How does a small protein hold on to a surface where oily side chains, charged groups and glycine-rich turns sit side by side? Each calls for different chemistry, and a binder has to supply it all from one compact fold. Our target is a LysR family transcriptional regulator from an unclassified Spirochaetota bacterium, possibly a single domain of it. Every structure and change in binding here is a computer's prediction, with no experimental observation behind it.

The target sequence is: MADKSTKGKGTPQVRLHLWIEDEKGVFFGPGRFELLRLIDSLGSLKLAAEKMGISYRAAWGKIKKTEEVVGKELLHKENNKEGYKLTESGILFMKEFKKFYDDVADYASKRAVTMVERLKRPV

We begin with this three-helix minibinder of 63 residues: QESLEDFSPEQRKLLRLFVAILEKAEEEGVSREELREIYDEFARIFREKFGKDASPILDWALF

This is the structural model for those sequences.
């Protein structure tokens, strides 16, 4: 019978790749999330873009697309001598995306376990 | 905190090239389906060459 556990040590893992888009394309996902996270931790869009190895203009443009869709500023610049930082809305949006991702991942993992267990039951 | 620092200089050069290509293609209006095919091909090449997952970095270009 196939019930011998010669290889049964791993728990099934669900792999997810989630992003949000509208008719104009992607406006937020794991890449833009990491960009916001680095802006928050480094205090500068320029430093975040350098750390990610993307151009400043590309990084700026990606966040501006998100702002256009959500109708709120996520970046703010007090003056020309200071770089862009996250607004309160930017921090909130980053936290909301993390929560969304974690909730979906948690559900998917629990459901996948149920599915695998049903497949292992004797018929 | 994952970043380019987890990669060698050779790996970082290739990742930056891949990101630049994806960003340019998206900017020029390449379809989402084709962008995803290019993305997947870059991830496959990187995994075959270095045994590492490029997806966290490639996501910077498209997601």
């Amino acid at each position: 019978m196939a019930d011998k556990s010669t290889k049964g040590k791993g728990t099934p893992q669900v792999r997810l790749h989630l992003w949000i888009e509208d008719e104009k394309g992607v406006f937020f996902g794991p890449g833009r999330f990491e960009l916001l996270r680095l802006i928050d931790s480094l205090g500068s869009l320029k430093l975040a873009a350098e750390k990610m190895g993307i151009s400043y203009r590309a990084a700026w443009g990606k966040i501006k697309k998100t702002e256009e869709v959500v109708g709120k500023e996520l970046l703010h610049k007090e003056n020309n001598k200071e770089g862009y930082k996250l607004t309160e809305s930017g921090i909130l949006f980053m936290k909301e995306f993390k929560k969304f991702y974690d909730d979906v991942a948690d559900y998917a993992s629990k459901r996948a376990v149920t599915m695998v267990e049903r497949l292992k039951r004797p018929v | 905190q994952e970043s380019l620092e987890d990669f060698s200089p050779e790996q970082r050069k290739l990742l930056r090239l891949f990101v630049a290509i994806l960003e340019k293609a998206e900017e020029e209006g390449v379809s989402r389906e084709e962008l995803r095919e290019i993305y997947d091909e870059f991830a496959r090449i990187f995994r075959e060459k270095f045994g590492k997952d490029a997806s966290p970095i490639l996501d910077w270009a498209l997601f």

The binder's terminal F63 rests against target H17, W19 and V26, while its backbone hydrogen bonds to target G29 and R32. Binder D59 meets target H17 and P30, and binder W60 covers target M52 and I54. Binder E5 and E26 form salt bridges with target K51 and K62, respectively. Each mutant edits the best binder so far, which we call the template, and is compared with it.

We start with L4V+R36M, which ranks about level with the template. In the binder's opening loop, L4 only grazes target K51, whereas valine contacts E34, L38 and K51. On helix 2, methionine settles against target H17 and W19, which arginine only brushes. But the binder shifts, losing the bridge to target K62 and D59's hold on target H17. Gains and losses may cancel, and we keep the template.

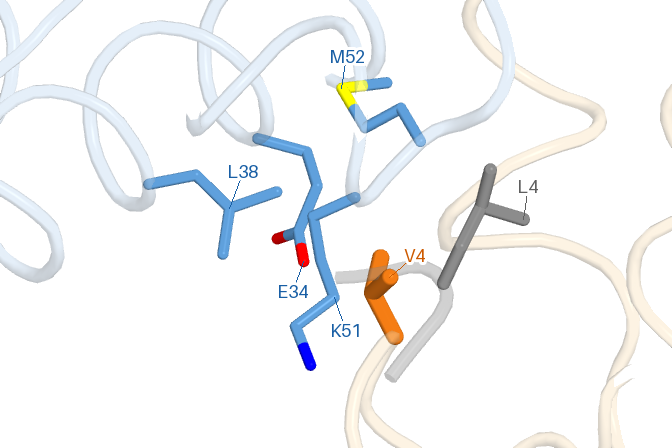
L4V near target E34, L38, K51 and M52, with the old binder overlaid on the new pose; in close-ups the old side chain is gray, the new one orange and target residues blue. Only one of the repeated predictions is pictured each time, with dashes for its possible hydrogen bonds; some don't hold up in repeat predictions, and the text doesn't count them.

I57F is expected to hurt. This helix 3 isoleucine has no lasting contact with the target, yet with phenylalanine the binder cannot be placed reliably. The contacts don't explain this, though the ring might disturb the binder's own packing.

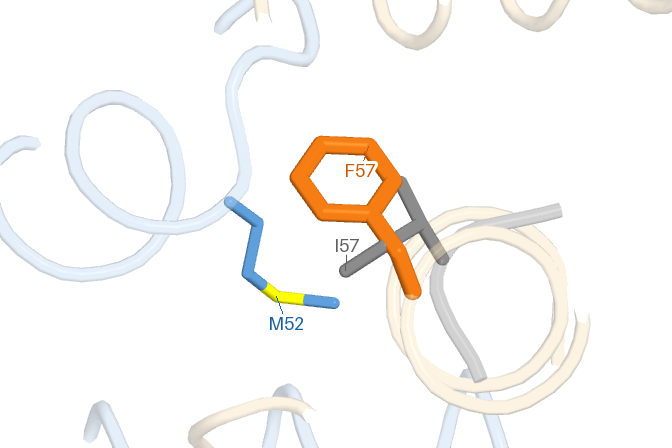
I57F near target M52, with the mutant overlaid on the template's pose.

Further along helix 3, W60N ranks better. Tryptophan lies across target M52 and I54. Asparagine gives up I54, keeps touching M52 and adds a hydrogen bond to its backbone, while binder L4 also comes to rest on M52. The spot seems to suit a small amide that can satisfy a backbone group. This mutant becomes the template.

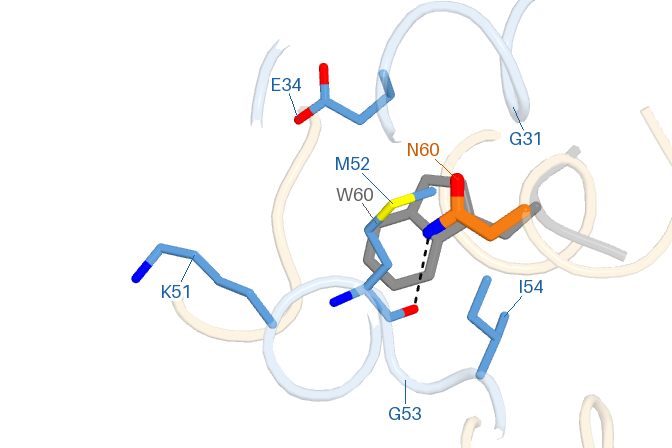
W60N among target G31, E34, M52 and I54.

E2Y+L4M+E27V+L62F ranks far worse, and its placement is uncertain. In the template, binder E2 has no regular partner, L4 touches target M52, E27 on helix 1 pairs with target R57, and L62 on helix 3 skims target V26, R32 and K62. Losing a salt bridge while adding two aromatic rings could be costly, but we cannot single out an edit.

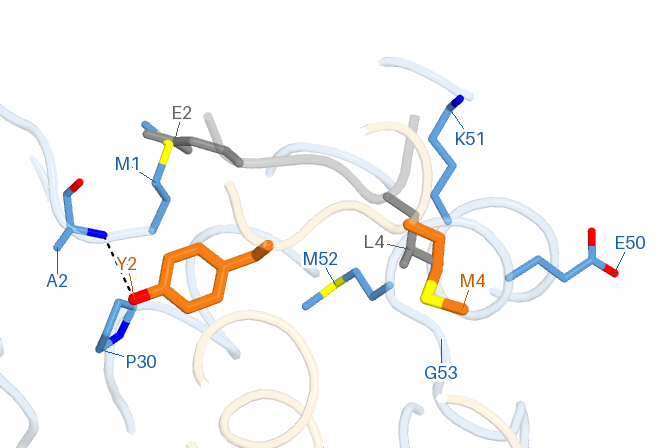
L4M and E2Y with target P30, E50, K51 and M52.

With E26R, the ranking is much worse. The helix 1 glutamate pairs with target K62, and with arginine there is no dependable model of the complex. The likely reason is that an attraction has become a repulsion between positive charges.

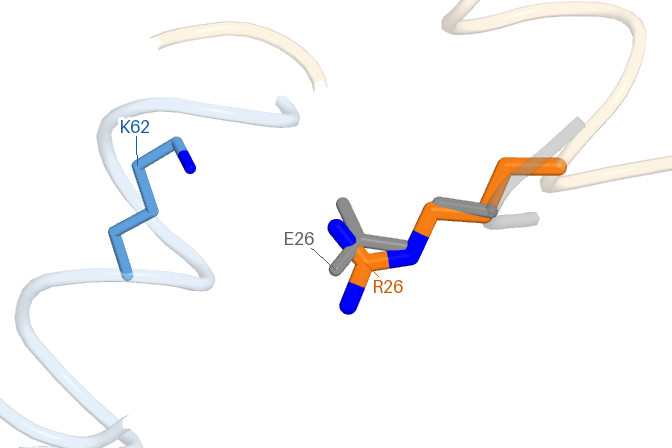
E26R and target K62.

At the same position, E26I is expected to hurt. Isoleucine finds no lasting partner, so the bridge to target K62 disappears. Binder L4 and N60 gain backbone hydrogen bonds, but L4 leaves target M52 and binder E23 leaves I54. The two mutants suggest an order opposite this lysine: negative first, then neutral, then positive. E26 stays.

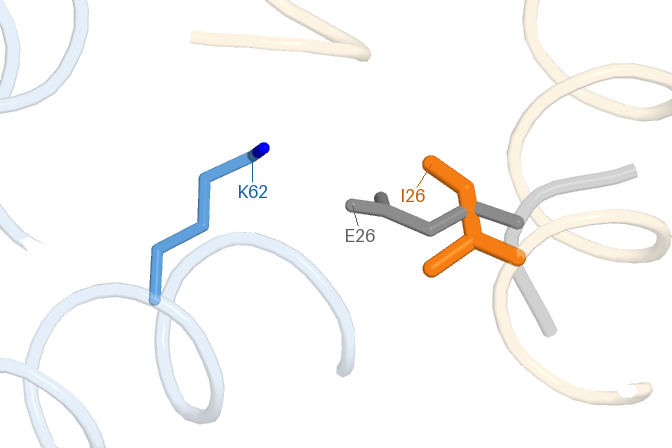
E26I and target K62.

E2T+E5D+V19I+F63Y is expected to help. In the opening loop, threonine touches and hydrogen bonds to target E34, where glutamate had no partner and would have brought a like charge. D5 preserves the bridge to target K51, and binder L4 gains a backbone hydrogen bond with that residue. On helix 1, the larger I19 adds target G53 to valine's contact with I54. Y63 repeats phenylalanine's contacts. The credit cannot be divided, and all four edits enter the template.

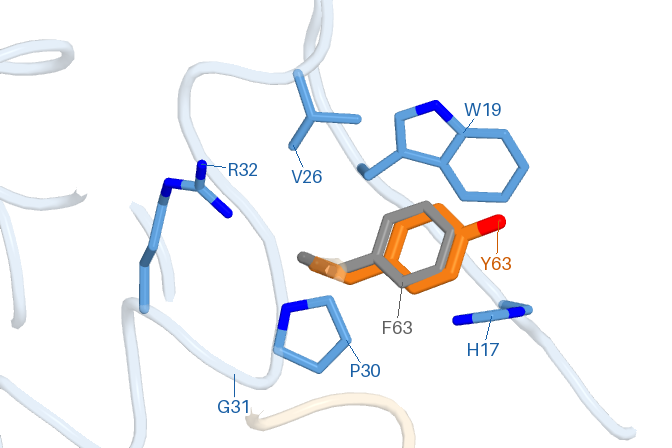
F63Y among target H17, W19, V26, P30 and R32.

Next, S3D+D5N+E23P+N60F ranks far worse, with no trustworthy placement. Binder S3 only grazes target K51, but D5N removes the charge that pairs with it. E23P puts a helix breaker into helix 1, where glutamate hydrogen bonds to target S55 and touches I54 and A58. N60F removes the amide that bonds to target M52's backbone. Any of these could contribute.

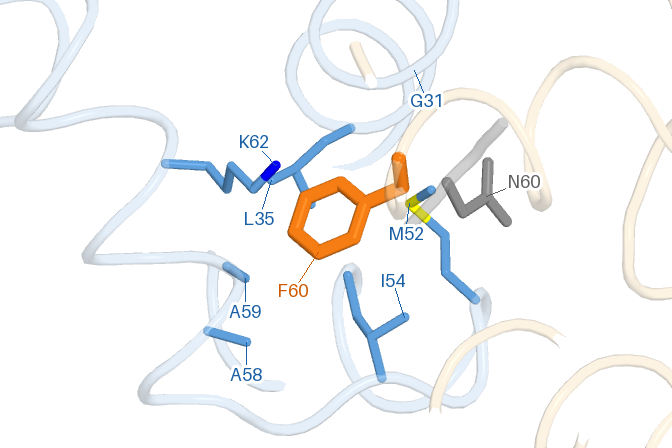
N60F with target G31, M52, I54 and K62.

The pair L4S+D53E ranks worse. Binder L4 touches target M52 and G53 and shares a backbone hydrogen bond with K51, while serine holds none of these. In the loop before helix 3, binder D53 bridges to target R15, but the longer glutamate does not, so charge alone seems insufficient. Despite new contacts elsewhere, binder T2 and D5 lose their partners too, as though the leucine helps seat the opening loop.

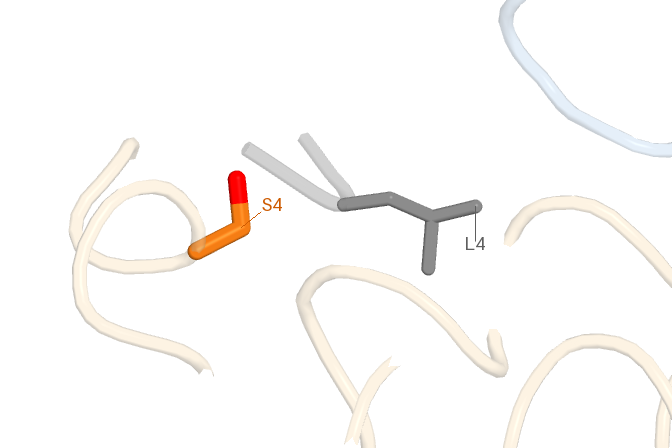
L4S, with the old binder overlaid on the new pose and no target residue near enough to draw.

S3A+D59S leaves the ranking essentially unchanged. Alanine, like serine, only skims target K51. On helix 3, S59 keeps aspartate's hydrogen bond to target H17 but loses its close fit against H17 and P30. Binder N60 gains contact with target G31, while T2 lets go of target E34 and R36 loses a hydrogen bond to H17. A small polar residue appears adequate at 59, but the template stands.

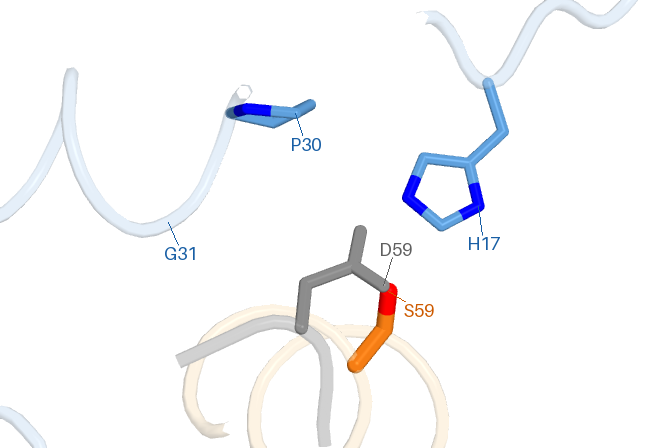
D59S with target H17, P30 and G31.

S3T+R32L ranks better. Threonine, a methyl group larger than serine, turns a glancing touch on target K51 into steady contact. On helix 2, leucine fits against target V26, which the binder's arginine hardly reaches, a sensible match of two nonpolar side chains. Binder R36 trades its hydrogen bond with target H17 for contact with W19, while L4 leaves target M52 and E23 leaves I54. Either edit may supply the gain, and we carry both forward.

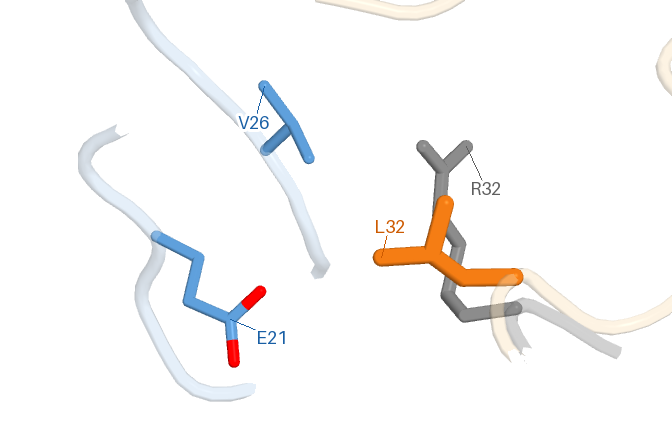
R32L with target E21 and V26.

R36E+Y39K+R47E+N60F is expected to hurt badly. On helix 2, E36 loses arginine's contact with target W19, K39 loses tyrosine's faint touch on target H17, and position 47 stays without a partner. F60 touches target E34 and M52 but cannot make asparagine's hydrogen bond. The binder shifts, and although its tip finds target F33 and Y101, T2 and T3 lose their former contacts. The new packing apparently fails to compensate.

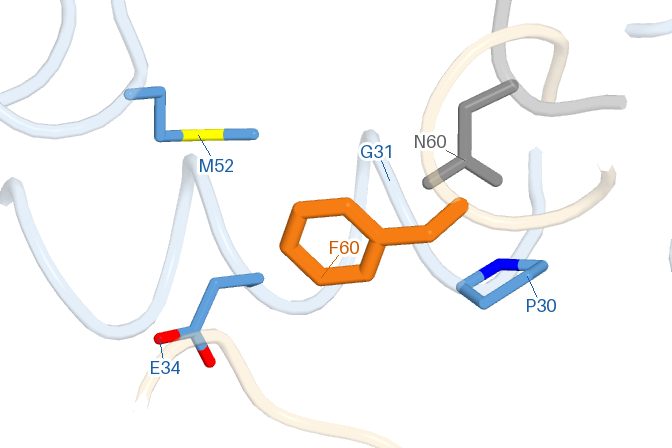
N60F with target P30, G31, E34 and M52, the old binder overlaid on the new pose.

T3I+E26L+D59S+Y63R also ranks far worse, leaving the binder's position unresolved. It alters the contacts with target K51, H17 and P30, removes the charge facing target K62, and replaces the ring that lies against target W19 and V26. D59S was tolerated earlier, whereas a neutral residue at 26 was not, so E26L is a suspect, along with Y63R.

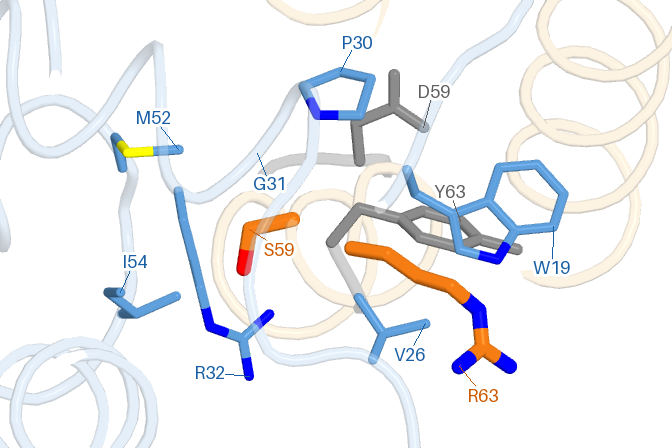
Y63R and D59S with target W19, V26, P30 and R32.

For E23V+D59T+N60H+Y63E, the ranking is again much worse. Binder V23 cannot make glutamate's hydrogen bonds to target S55, and T59 only brushes target H17. H60 touches target P30 and G31 instead of bonding to M52. E63 keeps target P30 and a backbone hydrogen bond to R32, but loses H17, W19, V26 and the backbone pairing. Several anchors weaken together, which probably explains the size of the drop.

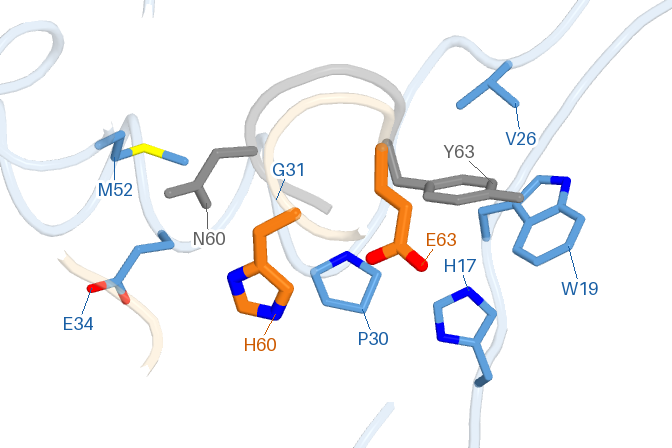
Y63E and N60H with target H17, W19, V26, P30 and M52.

R16W+D59S+N60L+Y63R is expected to hurt severely, and no reliable arrangement emerges. On helix 1, binder R16 only grazes target G53, so its replacement has little contact to lose. D59S trims the side chain facing target H17, N60L removes the amide facing M52, and Y63R again removes the ring. Those last two are plausible causes, though neither is isolated.

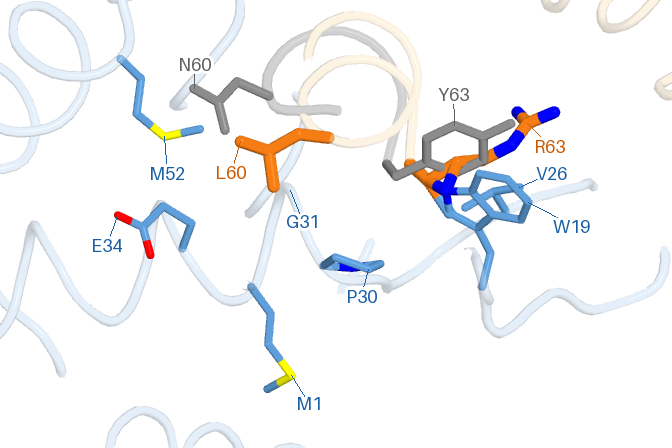
Y63R and N60L with target W19, V26, P30 and M52.

L4F+A61V+L62M+Y63F ranks far worse. Binder F4 touches target M52 and G53 but loses leucine's backbone bond to K51, and T2 and T3 come away from the target. On helix 3, V61 retains alanine's backbone bond to target K62, and M62, like leucine, makes only faint contact. F63 matches tyrosine's contacts. A displaced opening loop may contribute, but the contacts do not fully explain so large a fall.

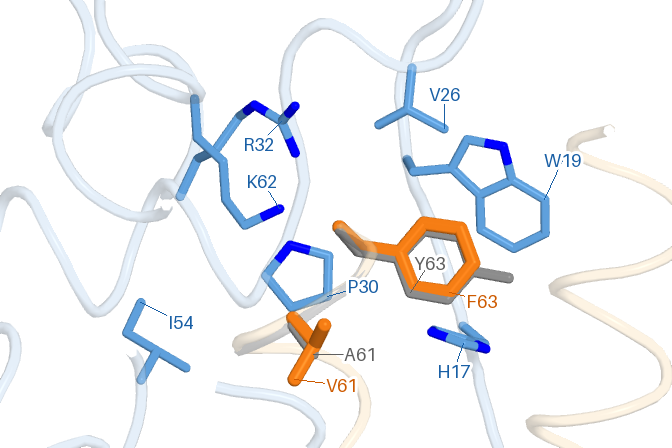
Y63F and A61V with target H17, W19, V26, R32 and K62.

The best design overall is therefore E2T+S3T+E5D+V19I+R32L+W60N+F63Y. It ranks far better than the starting binder, and its interface is predicted with confidence.

Its sequence is: QTTLDDFSPEQRKLLRLFIAILEKAEEEGVSLEELREIYDEFARIFREKFGKDASPILDNALY

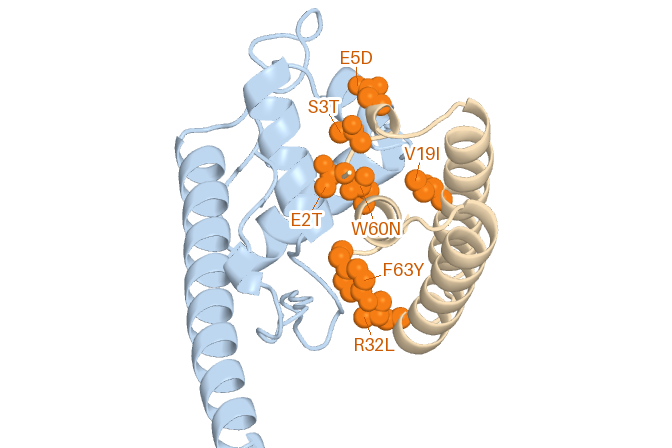
The whole final complex, with the target pale blue, the binder pale orange and side chains that differ from the start as orange spheres.

So what does this target want? The predictions favor an aromatic ring at binder position 63, tyrosine or phenylalanine, against target H17, W19, V26 and P30, with its backbone bonded to G29 and R32. Single edits give the firmest support to asparagine at 60, bonding to target M52's backbone, and to glutamate at 26, opposite target K62.

With less certainty, they favor acidic binder residues at 5, 23 and 53, facing target K51, S55 and R15, and aspartate or serine at 59 for target H17. Modest nonpolar side chains suit binder positions 4 and 19, near target G53, and 32, against target V26. Threonines at 2 and 3 engage target E34 and K51, and arginine at 36 rests on target W19.

The predictions discourage a positive or nonpolar residue at binder position 26, tryptophan at 60 and phenylalanine at 57. Charged replacements for the ring at 63 appear only in poorly ranked combinations, so they too are best avoided.